Swaps in a minibinder against a Chryseobacterium M23 peptidase

The target is an M23 family metallopeptidase from Chryseobacterium, possibly a single domain of it.

Target sequence: MPGYRSYIGDITIKDYDSQYVYDLPFGKGKAFWIHQGYNGTFSHQNENSLDFIMPEGTEVLASREGLVIDIVQNNNQSCPTRSCAPFGNYVSILHPDGTIAQYYHLEQNGVRVKLGDSVTKGQFIAYSGNTGWSSGPHLHFNVYISSATAEKNRVTLKTLFKTGHGDKVEFLEEKKSYSRGY

Starting binder, 93 residues: FTLEELKEAMEKAKKLKPGESVTMPIPPSKNAPLKPLGVSLKGTRISDNEVELKLSLEVPMPGGKPHRLDVTVELPIDADLEDIYKIFDKRVN

Structure prediction before any mutation:
Amino acid sequence: MPGYRSYIGDITIKDYDSQYVYDLPFGKGKAFWIHQGYNGTFSHQNENSLDFIMPEGTEVLASREGLVIDIVQNNNQSCPTRSCAPFGNYVSILHPDGTIAQYYHLEQNGVRVKLGDSVTKGQFIAYSGNTGWSSGPHLHFNVYISSATAEKNRVTLKTLFKTGHGDKVEFLEEKKSYSRGY
Amino acid sequence: FTLEELKEAMEKAKKLKPGESVTMPIPPSKNAPLKPLGVSLKGTRISDNEVELKLSLEVPMPGGKPHRLDVTVELPIDADLEDIYKIFDKRVN
Repeated sequence: MPGYRSYIGDITIKDYDSQYVYDLPFGKGKAFWIHQGYNGTFSHQNENSLDFIMPEGTEVLASREGLVIDIVQNNNQSCPTRSCAPFGNYVSILHPDGTIAQYYHLEQNGVRVKLGDSVTKGQFIAYSGNTGWSSGPHLHFNVYISSATAEKNRVTLKTLFKTGHGDKVEFLEEKKSYSRGY
Repeated sequence: FTLEELKEAMEKAKKLKPGESVTMPIPPSKNAPLKPLGVSLKGTRISDNEVELKLSLEVPMPGGKPHRLDVTVELPIDADLEDIYKIFDKRVN
């Protein structure tokens, strides 16, 4: 049993903008496959998270503006089992409505922002990778609010995305490819 | 902020009855990466065996009002504080 539990975020946040439209977390002209989506059977049971299949070193963009509140980037290990979960690199961004986005499995030393930076929507923030609990290169993305009682002390949210040429707003679905034409 | 200050907060929390809390303000460091406007550490005795330590920062947000950011750790009363200190130190220098 771990000697302690820790989590980040204000557990009093209840009023977040559920209609906020996120950018795809990758550059114009790219398209990537969603391997595992919201409540995916492999590792997203009871979790609203998205796995974008992309090569290591793909530029990751901020899906929403905010403040960089956490960075882990020195790990270089990965394996397809839970034992590698502690070796995942990530960036966490706090949004103006108190929600937090996590961009996971980043490459070692691939983060291009600093703790405390303000980022704008669409800003380049990191290179994707394959670190931690992962069986192949991808970006794992979610948005959450903190909870004192929920599993892992967070509740992950389904989020709307702008897709296509910026003319569509939709929830992303697993086993589909989404292109960013904007 | 130092490991000795964290140990002091923990020792204060150990003297509390379950449900009771103590808060100590932490002077903000100019070098802290989140540039907080205010920092405090709250210790809560959860039970006979557990304490909650909560580091609260009031952080400036781009184009908006300051936001509260909490880093919460729940730990046994006899836990080694070095790993917890690293979690808090990362944010306050």

All structures and binding changes described here are computed predictions, not measurements.

1. The first mutant changes the binder's glutamate 74 to aspartate. Glu74, on the fourth strand, pairs backbones with the target's Arg5 and forms a salt bridge to it. Predicted affinity after the swap is reduced, so the starting design remains the running best. Aspartate keeps both interactions, while the binder's Val59 and Asp83 lose their packing. The shorter side chain may shift the fit, but the local contacts offer no explanation.

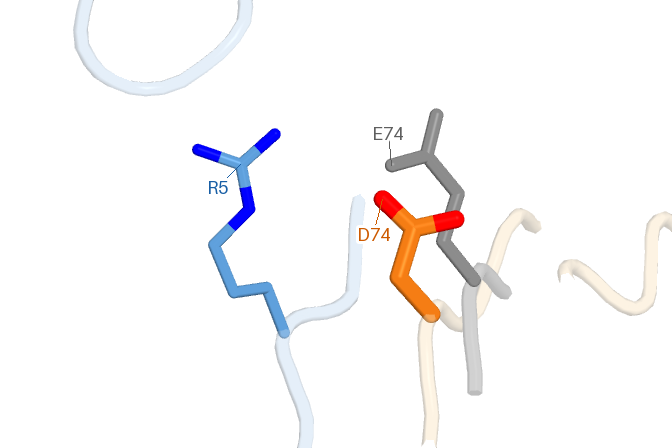
Glutamate 74 to aspartate beside target Arg5, with the old side chain gray, the new one orange and the target blue. Only one of the repeated predictions is pictured each time, with dashes for its possible hydrogen bonds; the discussion ignores those that don't recur across predictions.

2. Methionine 61 goes to asparagine and leucine 69 to tyrosine. Met61, in a loop, rests on target Leu67, Leu94 and His95, and Leu69 lies against target Ile8 and Ile69. Computed affinity turns out much lower, and the pair is dropped. Asn61 trades its packing for a hydrogen bond to the target's Pro96 backbone, while Tyr69 keeps its partners and bonds to the Ile69 backbone. The new bonds probably cannot repay the lost hydrophobic cover, though either swap could be responsible.

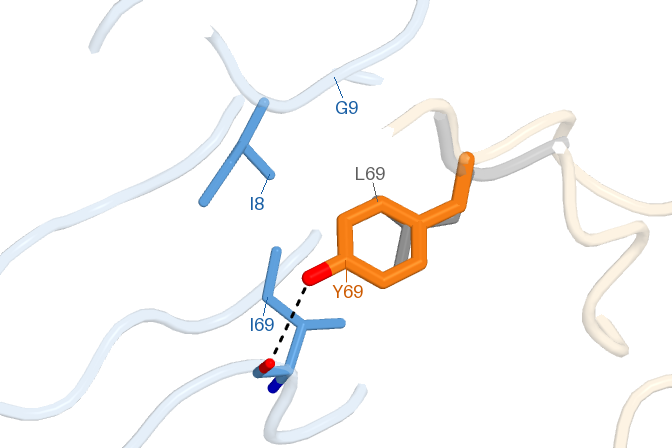
Leucine 69 to tyrosine, with target Ile8, Gly9 and Ile69.

3. Alanine 79, a loop residue with no steady hold on the target, goes to valine. One would expect this mutant to bind more tightly, and it becomes the running best. Val79 just grazes target Gly3. The larger side chain may fill a little space at the interface edge, although so light a touch explains little.

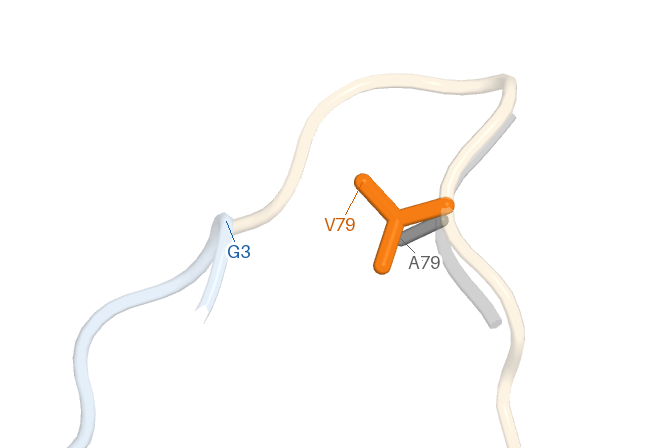
Alanine 79 to valine, near target Gly3.

4. Methionine 61 goes to phenylalanine and threonine 72 to isoleucine. Met61 sits on target Leu67 and Leu94, and Thr72 pairs backbones with target Tyr7 and leans against it. The swaps render the binder less potent in the prediction and are not kept. Phe61 also reaches target His95 and Pro96, and Ile72 holds Tyr7 as before. However, the binder's Val59 and Pro62 lose their packing and Arg68 its salt bridge to target Asp10, so the ring may be displacing its neighbours.

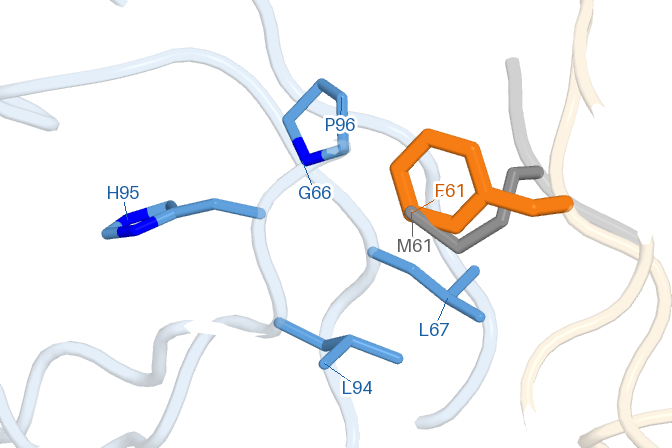
Methionine 61 to phenylalanine, among target Gly66, Leu67, Leu94, His95 and Pro96.

5. Proline 62, which lies against target Ser118, goes to alanine. The mutant is predicted to bind about as well, and the running best stands. Ala62 only brushes Ser118, which suggests that this loop contact contributes little.

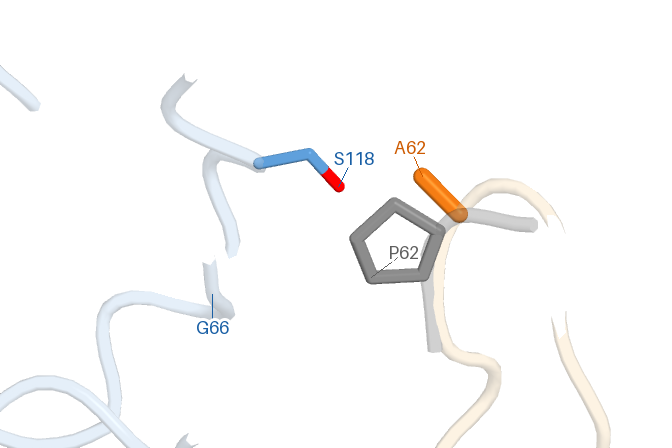
Proline 62 to alanine, with target Gly66 and Ser118.

6. Histidine 67 goes to glycine and threonine 72 to tyrosine. His67, on the fourth strand, touches target Leu94 and hydrogen-bonds to the Pro96 backbone, while Thr72 partners target Tyr7. Modelled affinity after these swaps is reduced, and both are discarded. Tyr72 keeps Tyr7 and adds target Ile11, but Gly67 holds nothing and the Arg68 salt bridge disappears. Stripping the side chain from 67 and loosening the strand is a plausible cause, though tyrosine may share in it.

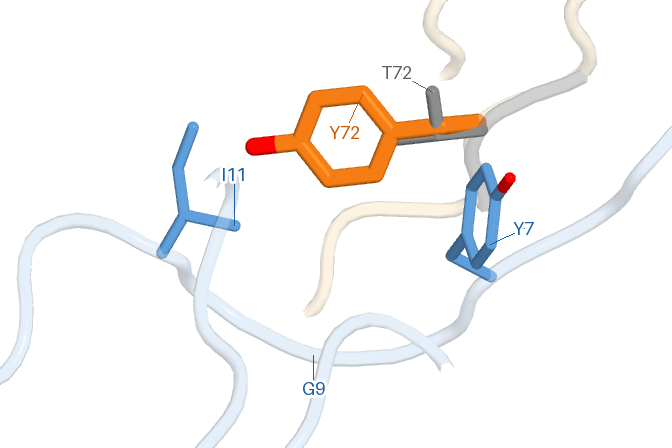
Threonine 72 to tyrosine, with target Tyr7, Gly9 and Ile11.

7. Methionine 61 goes to leucine and glutamate 74 to phenylalanine. Met61 covers target Leu67 and Leu94, and Glu74 both lies along target Arg5 and pairs with its charge. Predicted affinity turns out far lower, so the running best stays. Leu61 keeps the same partners. Phe74 retains the backbone pairing and touches Arg5 and Tyr7, but the salt bridges from binder positions 74 and 68 are both gone. Altered side-chain shapes may disturb the fit, and the two effects cannot be separated.

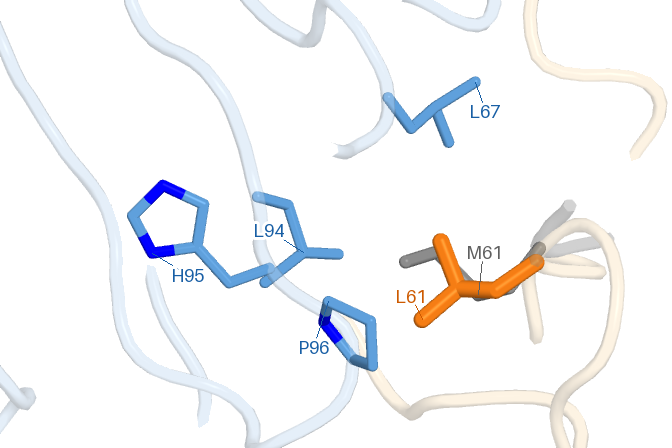
Methionine 61 to leucine, with target Leu67, Leu94, His95 and Pro96.

8. The binder's aspartate 70 goes to glycine. It pairs backbones with target Gly9 and sits near the like charge of target Asp10. One would expect this mutant to bind more weakly than the running best, which is retained. The backbone pairing survives and the repulsion is gone, but the binder's Val59, Pro62 and Arg68 all lose interactions. Glycine is a poor strand former, and its flexibility may cost more than the charge relief gains.

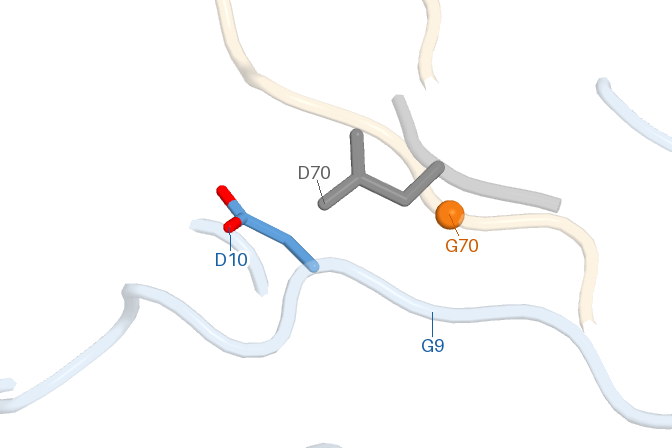
Aspartate 70 to glycine, opposite target Gly9 and Asp10.

9. Proline 33 goes to asparagine and proline 76 to histidine. Pro33 rests on target Leu115 from a loop, and Pro76 skims target Gly3 from the fourth strand. The swaps are predicted to leave the binder much less potent, and neither is adopted. Asn33 still meets Leu115, and His76, having the backbone NH that proline lacks, hydrogen-bonds to Gly3. The Arg68 salt bridge is lost. A polar group against leucine may be unfavourable, but the contacts hardly account for so large a drop.

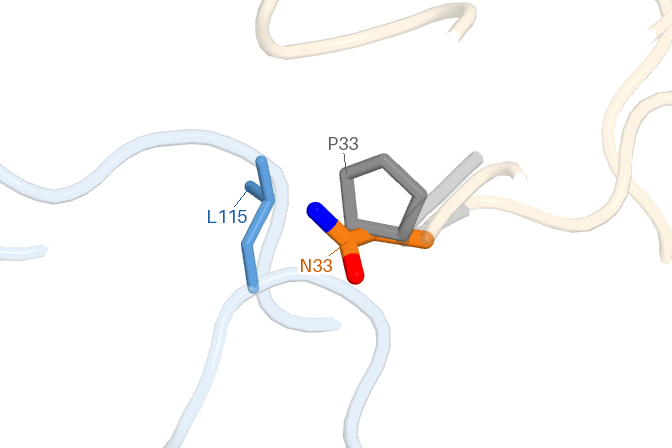
Proline 33 to asparagine, beside target Leu115.

10. Arginine 68 goes to aspartate and glutamate 74 to arginine, reversing the charges that bridge to target Asp10 and Arg5, respectively. The mutant binds worse in the prediction and is set aside. Both bridges vanish, although Asp68 keeps a hydrogen bond to Asp10 involving backbone, Arg74 stays backbone-paired, and the binder's Glu50 picks up Arg5. Each new side chain faces its own charge, which probably outweighs that compensation.

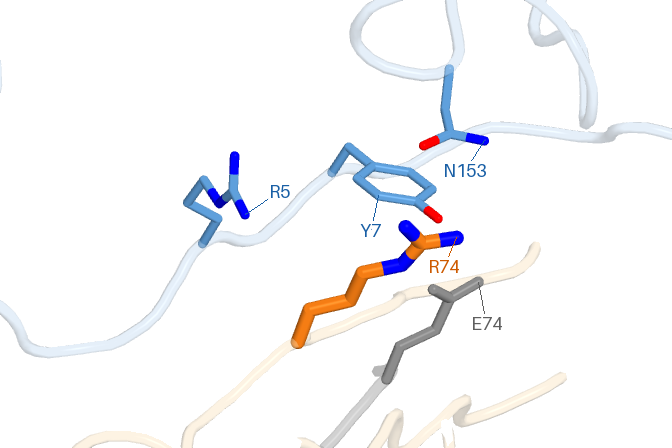
Glutamate 74 to arginine, with target Arg5, Tyr7 and Asn153.

11. Leucine 75 goes to phenylalanine and isoleucine 87 to glycine. Leu75 lightly touches target Gly3 and Tyr4, and Ile87 presses on Tyr4 from the second helix. Computed affinity after the swaps is sharply reduced, and they are dropped. Phe75 settles against Tyr4, but Gly87 makes no steady contact, and the same helix loses Asp83's packing and Lys90's hydrogen bond to the target's Ile71 backbone. Glycine likely opens a cavity and weakens the helix, though crowding by phenylalanine is also possible.

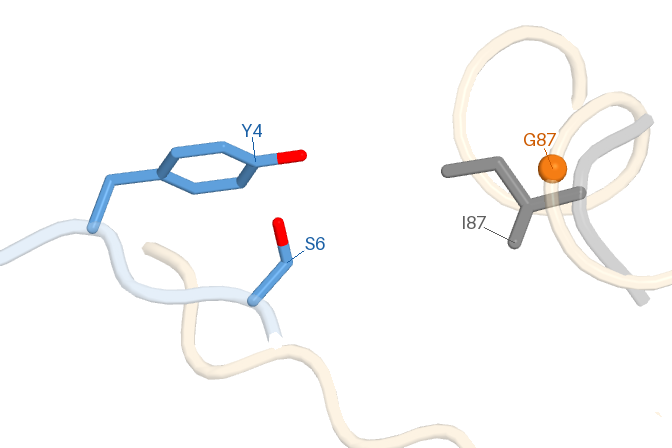
Isoleucine 87 to glycine, with target Tyr4 and Ser6.

12. Arginine 68, which lies against target Asp10 and forms a salt bridge with it, goes to glutamine. Predicted affinity turns out lower, so arginine stays. Gln68 scarcely reaches Asp10, and nothing else changes. This is good evidence that arginine's charge, its reach or both matter here.

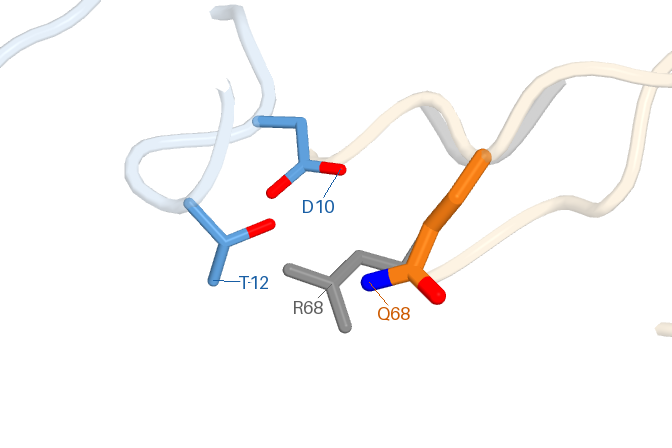
Arginine 68 to glutamine, with target Asp10 and Thr12.

13. Histidine 67 goes to leucine and proline 76 to asparagine. His67 touches target Leu94 and bonds to the Pro96 backbone, while Pro76 skims target Gly3. One would expect this mutant to bind more tightly, and it becomes the running best, with Val79 retained. The binder's new Leu67 lies on Leu94 and Pro96, Asn76 extends the backbone pairing to Gly3, and Pro62 gains target Gly66. Better hydrophobic cover and longer pairing are both plausible contributors. Still, His76 made the same backbone bond in mutant 9, so that bond guarantees nothing.

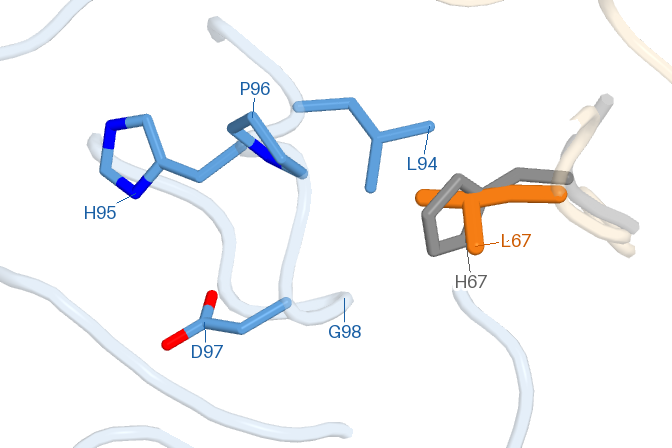
Histidine 67 to leucine, with target Leu94, His95, Pro96, Asp97 and Gly98.

14. The binder's leucine 67, lying on target Leu94 and Pro96, goes to alanine, and threonine 72, opposite target Tyr7, goes to isoleucine. The swaps render the binder far less potent in the model and are discarded. Ala67 keeps only a faint touch on Leu94, whereas Ile72 holds Tyr7 and adds target Ile11. As with glycine earlier, a small residue at 67 seems to leave the patch uncovered. Both mutants also changed Thr72, however, so the cause is not isolated.

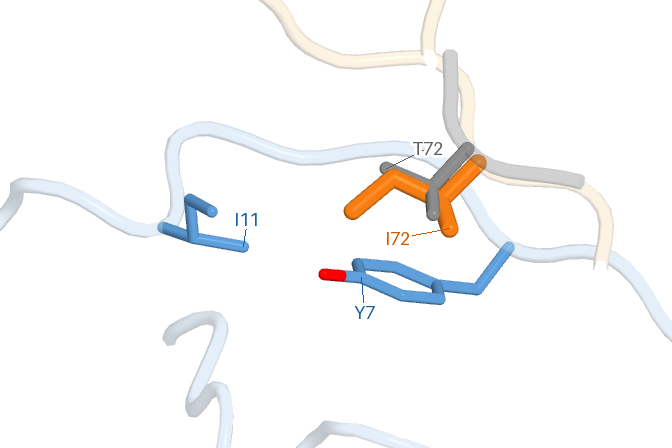
Threonine 72 to isoleucine, with target Tyr7 and Ile11.

15. Proline 62 goes to lysine and the binder's aspartate 70 to asparagine. Pro62 touches target Gly66 and Ser118, and Asp70 pairs with target Gly9, close to Asp10. The mutant is predicted to bind worse, and the running best stands. Lys62 keeps only Ser118, while Asn70 preserves the backbone pairing without the charge. Removing that apparent repulsion again brings no net gain, so it may be mild, though lysine could be masking a benefit.

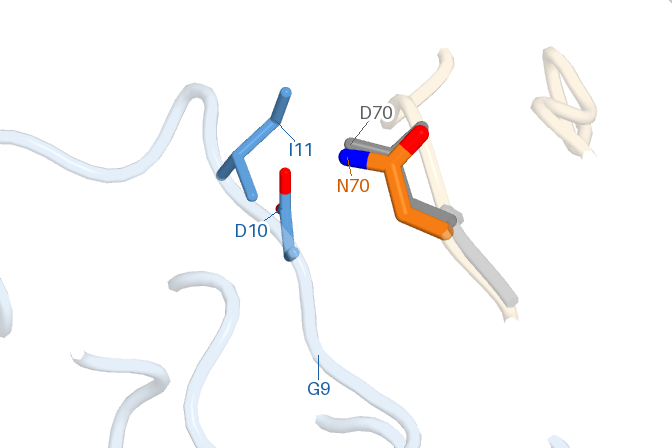
Aspartate 70 to asparagine, with target Gly9, Asp10 and Ile11.

16. Proline 33, on target Leu115, goes to alanine, and glutamate 74, salt-bridged to target Arg5, goes to leucine. Predicted affinity after the swaps is essentially unchanged, and they are not carried forward. Ala33 still meets Leu115, and Leu74 keeps the backbone pairing and lies along Arg5. The salt bridge therefore looks dispensable. Since aspartate kept it and fared worse, fit against Arg5 may matter more than charge.

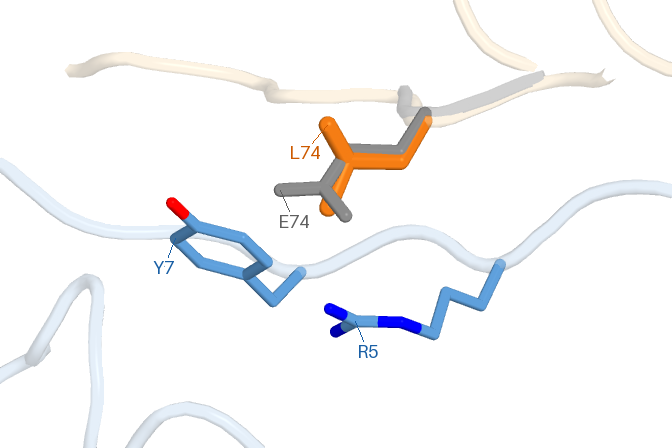
Glutamate 74 to leucine, with target Arg5 and Tyr7.

17. Arginine 68 goes to isoleucine and arginine 91 to alanine. Arg68 bridges to target Asp10, and Arg91, on the second helix, to target Asp70. Computed affinity turns out lower, and the pair is dropped. Ile68 only grazes Asp10, Ala91 holds nothing, and the binder's Lys90 slips off target Leu115. Losing Arg68 could suffice, judging by mutant 12, so the share of Arg91 is unknown.

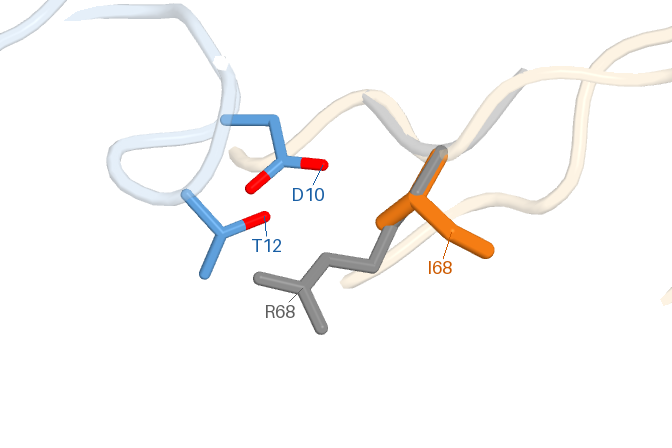
Arginine 68 to isoleucine, with target Asp10 and Thr12.

The best design overall is mutant 13, which carries histidine 67 to leucine, proline 76 to asparagine and alanine 79 to valine. It is predicted to bind better than the starting design, with a confidently modelled interface.

Final sequence: FTLEELKEAMEKAKKLKPGESVTMPIPPSKNAPLKPLGVSLKGTRISDNEVELKLSLEVPMPGGKPLRLDVTVELNIDVDLEDIYKIFDKRVN

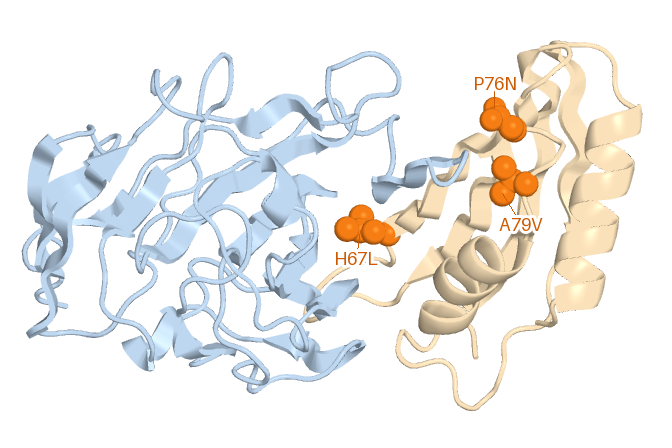
The final complex, with the target pale blue, the binder pale orange and the side chains that differ from the start as orange spheres.

The predictions favor a binder whose strand pairs with the target's edge, with binder positions 70, 72, 74 and 76 bonding to the backbone of Gly9, Tyr7, Arg5 and Gly3. Hydrophobic side chains flank this pairing. The binder's Leu69 and Val71 cover target Ile8, while Val73, Leu75 and the second helix surround target Tyr4, with Val79 beside Gly3. The target patch of Leu67, Leu94 and Pro96 appears to suit methionine at binder position 61 and leucine at 67, supported by Leu34 and Val59.

Among the charges, the predictions most clearly favor arginine at 68, facing target Asp10. The binder's Lys90 and Arg91 complement target Asp70, though neither is tested alone. Position 74 seems to accept glutamate or leucine, and 33 and 62 tolerate alanine. The changes to avoid are aspartate at 74, glycine at 70 and loss of Arg68. Evidence from paired swaps also argues against like charges facing Arg5 or Asp10, replacing Met61 or Thr72, and shrinking position 67 or 87.